# Side-chain mutations in a minibinder against a DUF1007 family protein

The site on this DUF1007 family protein from Rhodobacterales mixes aliphatic and aromatic side chains with many acidic ones, spread over helix, strand and loop. A binder has to cover the nonpolar surface without stripping water from carboxylates that it leaves unpaired. All structures and effects described here come from computational prediction rather than measurement.

Target sequence: MTVRMRKGLRAFGLAMAGVAMLSAKPALSHPHVFIDAGVEVIFDAGGQAEALRIEWAYDELFSLVVIEEQGLDPDMDGVLTEAENAAINGFDMEWDADFPGDTYALSGETPLALSRPAESSARYEGGRLISTHLRRFETPVAMTAPLVVQVYDPGFYTSYVIAKATTLTGSPPEGCEAVIYEPDRAAADAILAQALEEYAGEDAEFPAIGAAYAEEVRITCPAP

Starting minibinder, 86 residues: MSESEFLMETYRILKPRIESFKNLDDIEEFLRSHGLPLSGSQFFQVIFALFISNPENPELFSGFFKDDDSFFRKLLRRVLSLFRFR

Computed backbone of the complex, before any changes:
């Protein structure tokens, strides 16, 4: 079944525009799960960023499958009981040791270490599974450079959008701003198309093109 | 009909028929012949949903996933574990 994986943008475009092109693109080159992400930056009493709380709102189809396969009986408006929400809490928290949580933080250009996920929650609301988890910075972050939080899956199996305003909680320095930046989608689509052309060589590993679609929030604070 | 409602309905139409399809081509032809065309992105999203609800049919989904997607595979295994604990 190799012939269908050799086409690049054209095969990809045909699948996007109508009857999906029969296995013309590598299945691994398309997102299978869509997540609306939320970022909360939590500041300690000294005005340093100490943690991120990450929200993942899963797409309605993925959410439906999880709920139905669990035998859960949502109300007419898709609301689970408190006990049912408790039962699904943690469904997305068993990470391999090397999984970065599709979340990357930088102070300026310096990568920051984040803890394993903790303090998870889950609920089903408006047809969507919504989870949260906490990621602590290994060392509290002084806001002397921009804090950048990027959300993406390098393999591009999960597509993330930072869909809500980033909140700053705890004791942020006065005047901090959080700005969300979207990728250049035309440029990202061009990178994907080129990668699919090159991948058709059969011996190449599929490149990690998910970074081209990365959204990020940049938090800046005035100098003291 | 919203896109989400269309995708969910299409999933619900396909799921009870899953054993009748030999490969993804059969699914695409069924959709086409029943007036349910999907874009490439929509198709893969629906196929993934069918896979996580029918993990026992690996032949149908052959070549759909790649091994280097470790978190995605772990998330999938976690979700499947939840389904199997009923």
């Amino acid at each position: 079944m190799t012939v269908r994986m050799r086409k690049g943008l054209r095969a990809f475009g045909l699948a996007m525009a109508g009857v999906a092109m029969l296995s013309a693109k590598p299945a691994l080159s398309h997102p299978h799960v869509f997540i609306d992400a939320g970022v909360e930056v939590i500041f300690d009493a000294g005005g340093q960023a100490e943690a991120l709380r990450i929200e993942w709102a899963y797409d309605e189809l993925f959410s439906l499958v999880v709920i139905e396969e669990q035998g859960l009986d949502p109300d007419m408006d898709g609301v689970l009981t408190e006990a049912e929400n408790a039962a699904i809490n943690g469904f997305d928290m068993e990470w391999d040791a090397d999984f970065p949580g599709d979340t990357y933080a930088l102070s300026g250009e310096t990568p920051l270490a984040l803890s394993r996920p903790a303090e998870s929650s889950a609920r089903y609301e408006g047809g969507r599974l919504i989870s949260t988890h906490l990621r602590r910075f290994e060392t509290p972050v002084a806001m002397t450079a921009p804090l950048v939080v990027q959300v993406y899956d390098p393999g591009f199996y999960t597509s993330y959008v930072i869909a809500k305003a980033t909140t700053l909680t705890g004791s942020p320095p006065e005047g901090c701003e959080a700005v969300i930046y979207e990728p250049d989608r035309a440029a990202a689509d061009a990178i994907l198309a080129q990668a699919l052309e090159e991948y058709a060589g059969e011996d190449a590993e599929f490149p990690a093109i998910g970074a081209a679609y990365a959204e990020e929030v940049r938090i800046t604070c005035p100098a003291p | 009909m919203s896109e989400s409602e269309f995708l969910m309905e299409t999933y619900r139409i396909l799921k009870p028929r899953i054993e009748s399809f030999k490969n993804l081509d059969d699914i695409e032809e069924f959709l086409r012949s029943h007036g349910l065309p999907l874009s490439g992105s929509q198709f893969f999203q629906v196929i993934f949903a069918l896979f996580i609800s029918n993990p026992e049919n690996p032949e149908l989904f052959s070549g759909f996933f790649k091994d280097d997607d470790s978190f995605f595979r772990k998330l999938l295994r976690r979700v499947l574990s939840l389904f199997r604990f009923r």

Each trial mutates the binder and is compared with the parent sequence, meaning the best design up to that point.

## Trial 1: Y11M

Y11M replaces a helix 1 tyrosine that lies against target Leu61, Leu64 and Val65. Predicted binding is much weaker, and the parent sequence stands. The mutant cannot be placed reliably on the target, so its contacts are unknown. A flexible methionine may be a poor substitute for a broad ring on this aliphatic patch.

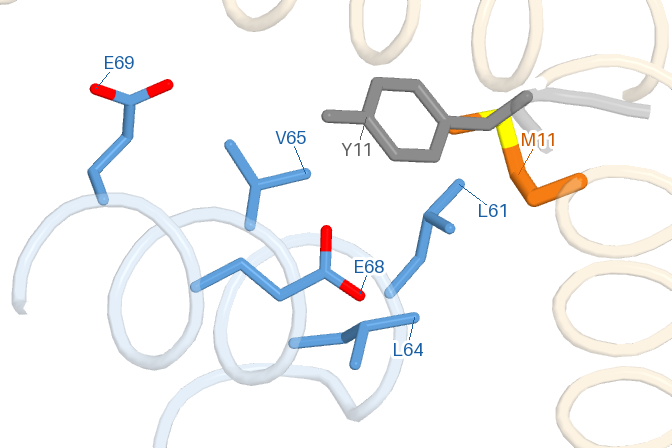
Y11M, with the old side chain in gray, the new one in orange, and target Leu61, Leu64, Val65, Glu68 and Glu69 in blue. Here and below, any dashes link polar atoms that lie close in one sampled model; a bond that most other predictions lack is treated as absent in the text.

## Trial 2: F44D

In helix 3, F44D puts a carboxylate in place of a ring that touches target Ala27 and His30. The mutation is computed to be favorable and is carried forward. Asp44 only grazes target His32, and the binder shifts. Removing the ring may let the binder settle better, although the contacts do not establish why.

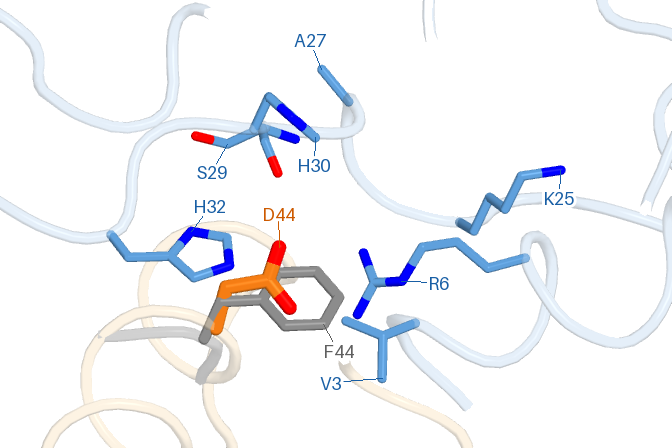
F44D, shown with target residues including Ala27, Ser29, His30 and His32.

## Trial 3: M8Q

M8Q introduces an amide where helix 1 meets target Glu60, Leu61 and Leu64. Predicted binding is essentially unchanged, so Met8 stays. Gln8 keeps these neighbors and hydrogen-bonds to the backbone of target Glu60, while the binder moves and its Ser4 loses a hydrogen bond to the same residue. The gain and loss may cancel.

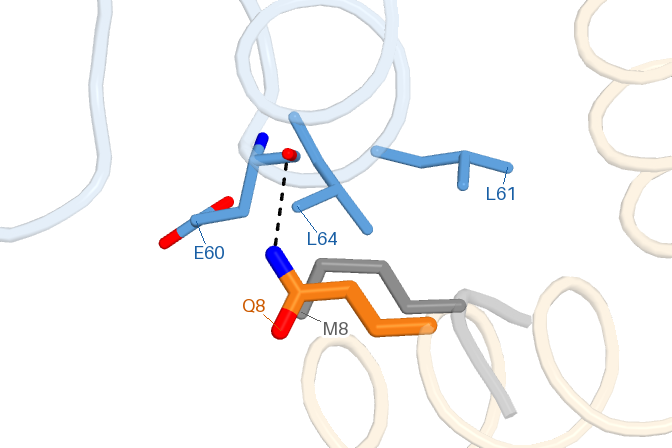
M8Q beside target Glu60, Leu61 and Leu64.

## Trial 4: F71R

F71R exchanges a helix 4 phenylalanine, which rests on target Phe99, for arginine. The mutant comes out ahead in the prediction and becomes the parent sequence. In an adjusted pose, Arg71 lies against target Pro154 and Gly155 and hydrogen-bonds to the backbone of target Phe206, while binder Gln45 gains contact with target Leu61. Arginine plausibly suits these loops because it combines a long stem for packing with a tip that donates hydrogen bonds.

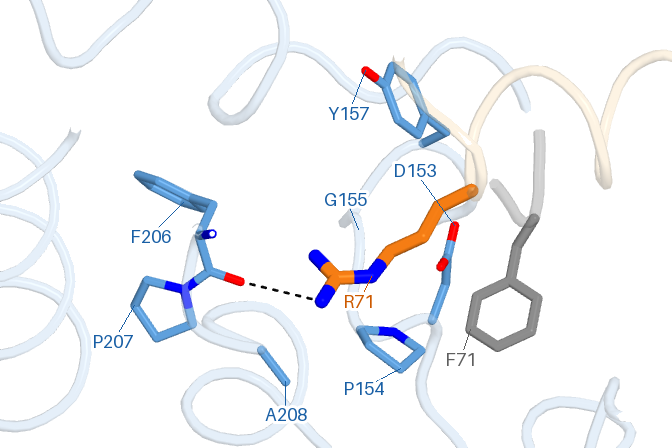
F71R among target residues including Pro154, Gly155, Tyr157 and Phe206.

## Trial 5: M8I

M8I places a branched side chain where methionine contacts target Glu60, Leu61 and Leu64. The change is predicted to be harmless but brings no gain, and it is not kept. Ile8 touches the same residues, though binder Gln45 loses contact with target Leu61. Isoleucine appears to cover this surface about as well as methionine.

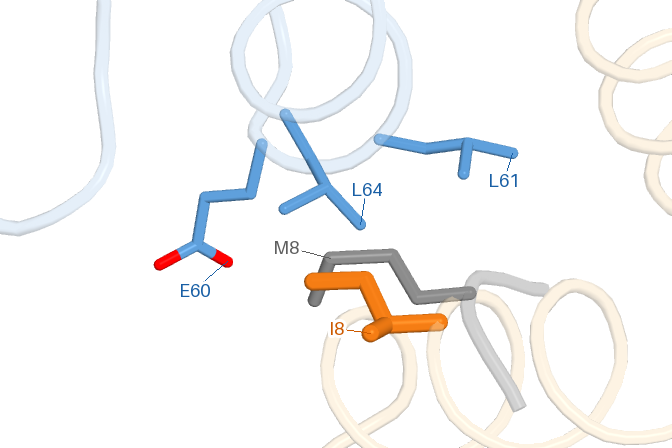
M8I with target Glu60, Leu61 and Leu64.

## Trial 6: L82M

L82M alters a helix 4 leucine that touches target Phe91 and hydrogen-bonds through its own backbone to target Gln70. The result is a better predicted binder, and L82M joins F44D and F71R in the parent sequence. Met82 retains those interactions and also reaches target Tyr58, Phe62, Val66 and Asp92. Its longer, unbranched chain probably fits further into this largely nonpolar pocket. Elsewhere, binder Phe65 replaces Phe64 against target His32, and binder Gln45 leaves target Leu61.

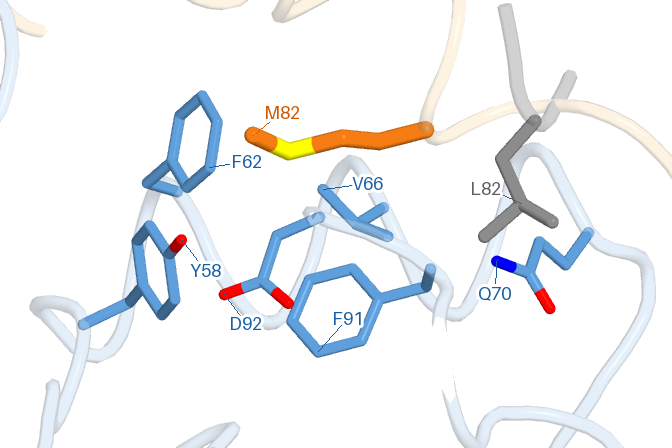
L82M with target Tyr58, Phe62, Val66, Gln70, Phe91 and Asp92.

## Trial 7: F48I

F48I substitutes an aliphatic side chain for the helix 3 ring that contacts target His32, Val33 and Phe62. It is computed to be strongly unfavorable and is dropped. Ile48 reaches only His32, and the binder shifts, separating its Phe65 from target His32 and its Arg71 from target Pro154. Hydrophobicity without the reach of the ring seems insufficient here.

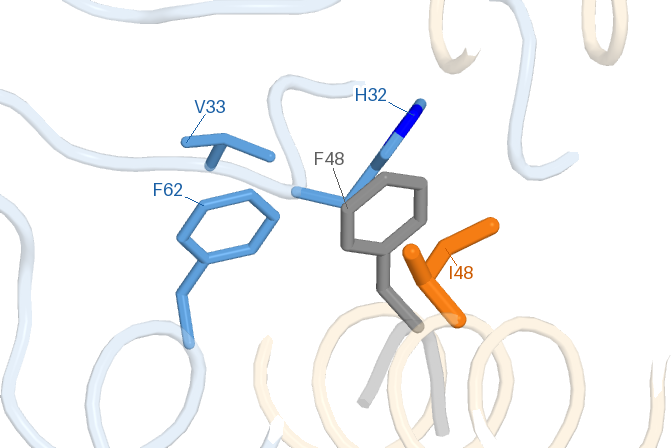
F48I next to target His32, Val33 and Phe62.

## Trial 8: F48A

F48A cuts the same side chain, which spans target His32, Val33 and Phe62, back to a methyl group. This mutant falls far behind in the prediction, and Phe48 is retained. Ala48 keeps only His32. The displaced binder makes new contacts, including Arg78 with target Glu94, but loses others, including Lys66 with target Tyr199. Both replacements suggest that the large ring helps seat the wider interface.

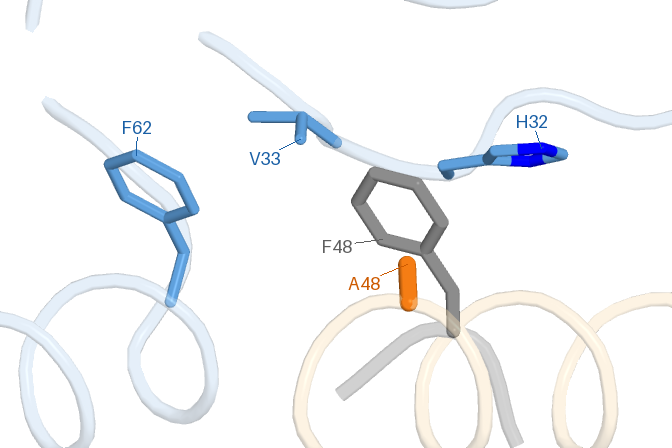
F48A next to target His32, Val33 and Phe62.

## Trial 9: F85V

Near the binder's C terminus, F85V shrinks a residue that only brushes target Gln70. Predicted binding stays about level, and the parent sequence is unchanged. Val85 sits against Gln70, binder Gln45 regains target Leu61, and binder Arg78 loses target Trp95. The ring itself apparently contributes little.

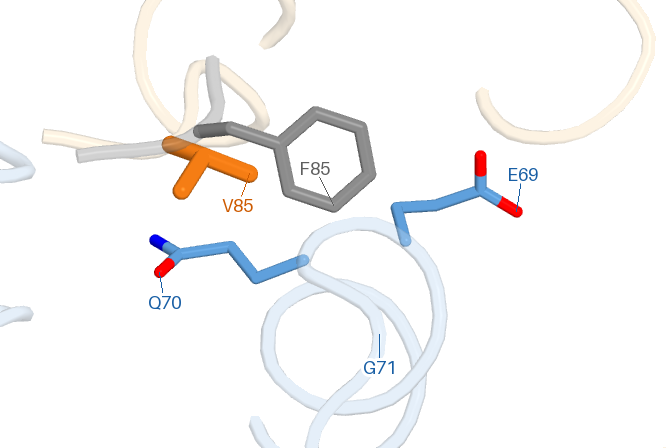
F85V near target Glu69, Gln70 and Gly71.

## Trial 10: M8I

M8I recurs, now in a parent sequence carrying L82M, with Met8 still against target Glu60, Leu61 and Leu64. It is computed to be neutral and is not adopted. Ile8 preserves the local contacts, while binder Arg78 parts from target Trp95. The position seems tolerant of medium-sized, uncharged side chains.

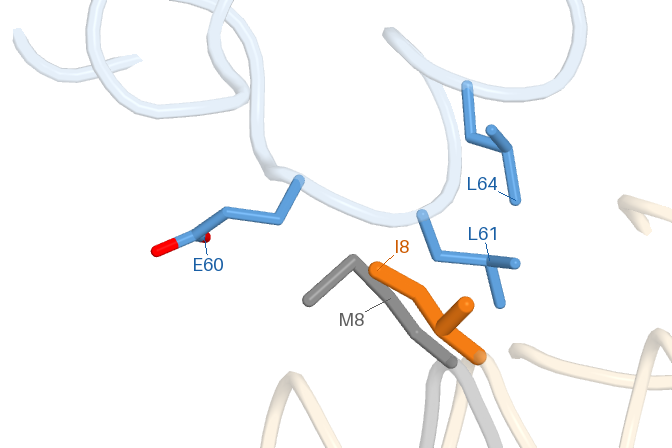
M8I in the L82M background, with target Glu60, Leu61 and Leu64.

## Trial 11: R12Q

R12Q neutralizes a helix 1 arginine that forms a salt bridge with target Glu68 and touches target Leu64 and Met76. The mutant is a far poorer predicted binder and is discarded. Gln12 has no persistent contact, and the binder adopts a different pose. Arginine's charge and length probably help orient the helix, but this trial does not separate the two.

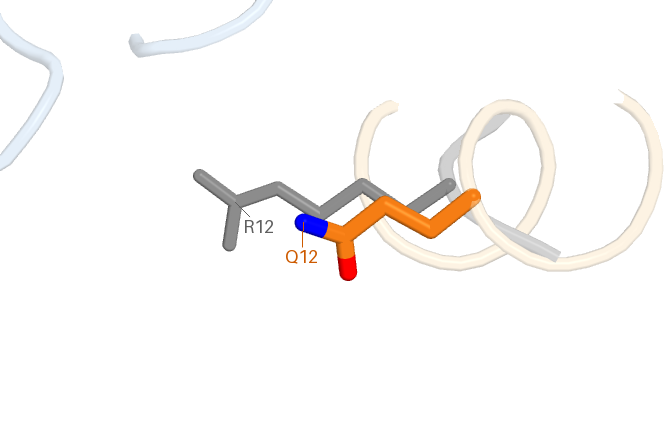
R12Q, with the old binder superimposed on the new pose and no target residue near enough to draw.

## Trial 12: R77E

R77E reverses the charge of a helix 4 residue that is salt-bridged to target Asp96. Predicted binding is weaker, so Arg77 remains. Glu77 finds no stable partner, and contacts of binder Arg78 with target Trp95 and binder Met82 with target Val66 disappear. The likely cost is the broken ion pair, perhaps with added repulsion from the acidic loop.

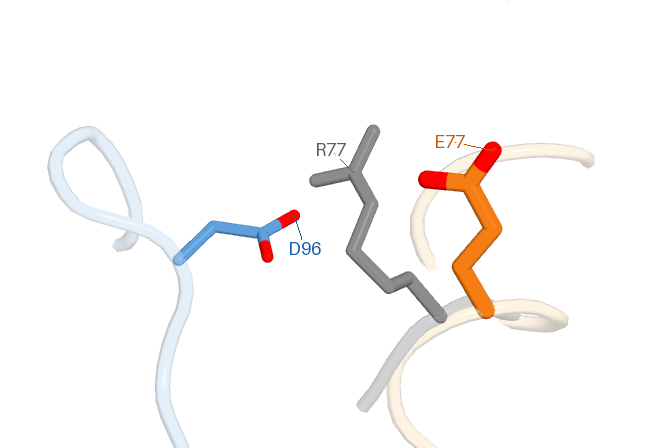
R77E and target Asp96.

## Trial 13: E59Q

E59Q removes the charge from a binder loop residue with no lasting target contact. The prediction shows no appreciable change, and the mutation is left out. Gln59 also stays clear of the target, which probably explains the indifference.

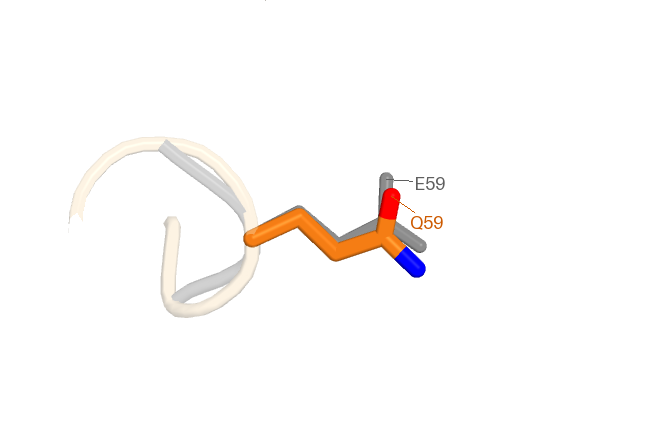
E59Q, with no target residue within drawing distance.

## Trial 14: S81Y

S81Y installs a bulky phenol in helix 4, where serine contacts target Glu94. The mutation is predicted to be harmful and is not retained. Tyr81 still touches Glu94, and contacts appear elsewhere, such as binder Lys74 with target Asp96, but binder Met82 loses target Val66. The ring may disturb the fit of the neighboring methionine in a way that the added contacts do not offset.

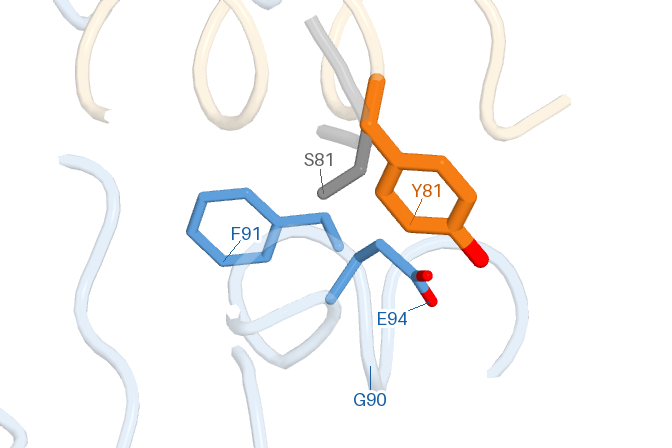
S81Y beside target Gly90, Phe91 and Glu94.

## Trial 15: K15E

K15E turns the helix 1 lysine that pairs with target Glu69 into an acid. Predicted binding is far weaker, and the parent sequence keeps Lys15. Glu15 makes no consistent contact, and the binder shifts, losing the distant contact of its Lys66 with target Tyr199 and a hydrogen bond from its Ser70 to target Glu205. Replacing attraction with repulsion likely unsettles the binder well beyond the mutated site.

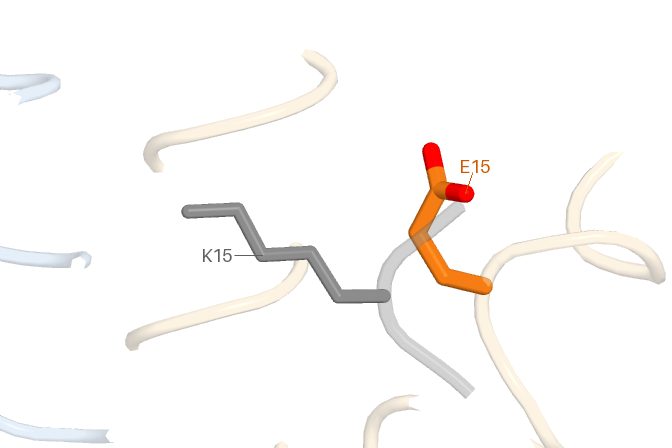
K15E, with the old binder overlaid on the new pose and no target residue close enough to show.

## Trial 16: E28M

E28M makes a helix 2 position nonpolar, replacing a glutamate that has no regular target partner. The mutant comes out about even in the prediction and is not carried forward. Met28 likewise has no partner, although the pose moves and binder Arg78 loses target Trp95. The position appears to lie outside the interface.

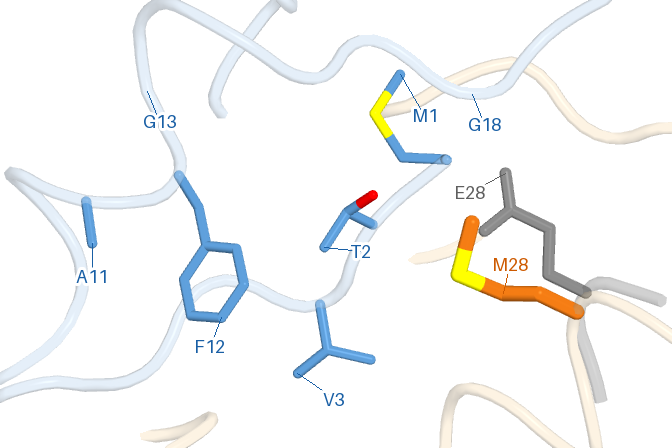
E28M, shown with target residues including Met1, Val3, Ala11 and Phe12.

## Trial 17: F85D

F85D places a carboxylate where phenylalanine lightly touches target Gln70. The change is computed to be unfavorable and is rejected. Asp85 holds no contact, the binder shifts, and its Met82 loses target Tyr58, while binder Phe64 replaces Phe65 at target His32. Because valine is tolerated, the likelier cause is the new negative charge near an acidic surface, rather than loss of the ring.

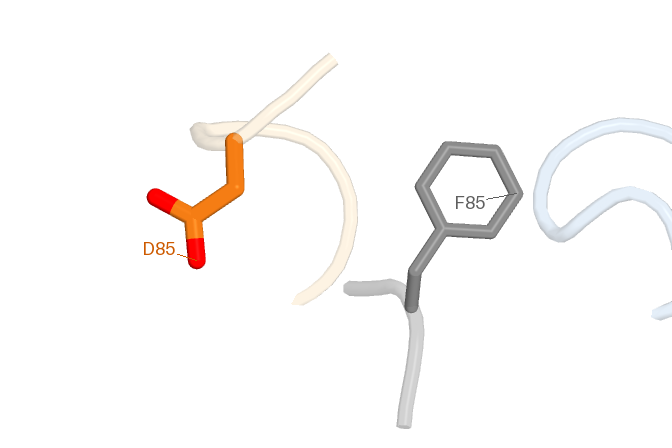
F85D, with the old binder aligned to the new pose and no target residue near enough to appear.

## The resulting design

The best design is F44D+F71R+L82M. Its predicted binding is much stronger than that of the starting minibinder, and its interface is modelled with confidence.

Final sequence: MSESEFLMETYRILKPRIESFKNLDDIEEFLRSHGLPLSGSQFDQVIFALFISNPENPELFSGFFKDDDSRFRKLLRRVLSMFRFR

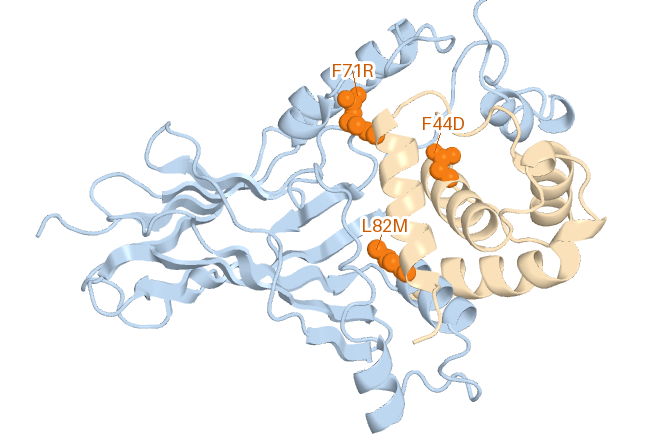
The whole F44D+F71R+L82M complex, with the target in pale blue, the binder in pale orange and the mutated side chains as orange spheres.

## What this target wants from a binder

The predictions favor large nonpolar side chains on the target's hydrophobic patches. These are an aromatic ring at binder position 11 over target Leu61, Leu64 and Val65, another at position 48 across target His32, Val33 and Phe62, and a flexible methionine at position 82 reaching target Tyr58, Phe62, Val66 and Phe91.

Around them, the predictions favor long, basic side chains. Binder Arg12, Lys15 and Arg77 pair with target Glu68, Glu69 and Asp96, respectively, and binder Arg71 lies against target Pro154, Tyr157 and Ala208 in the final model. Binder positions 8, 28 and 59 tolerate the substitutions tried.

The changes to avoid, according to the predictions, are replacing the rings at binder positions 11 and 48 with smaller side chains, neutralizing Arg12, putting a bulky ring at position 81, and placing acids at positions 15, 77 or 85. The computed penalty on acids depends on location, since aspartate is favored over phenylalanine at position 44, on the edge of the interface near target His32.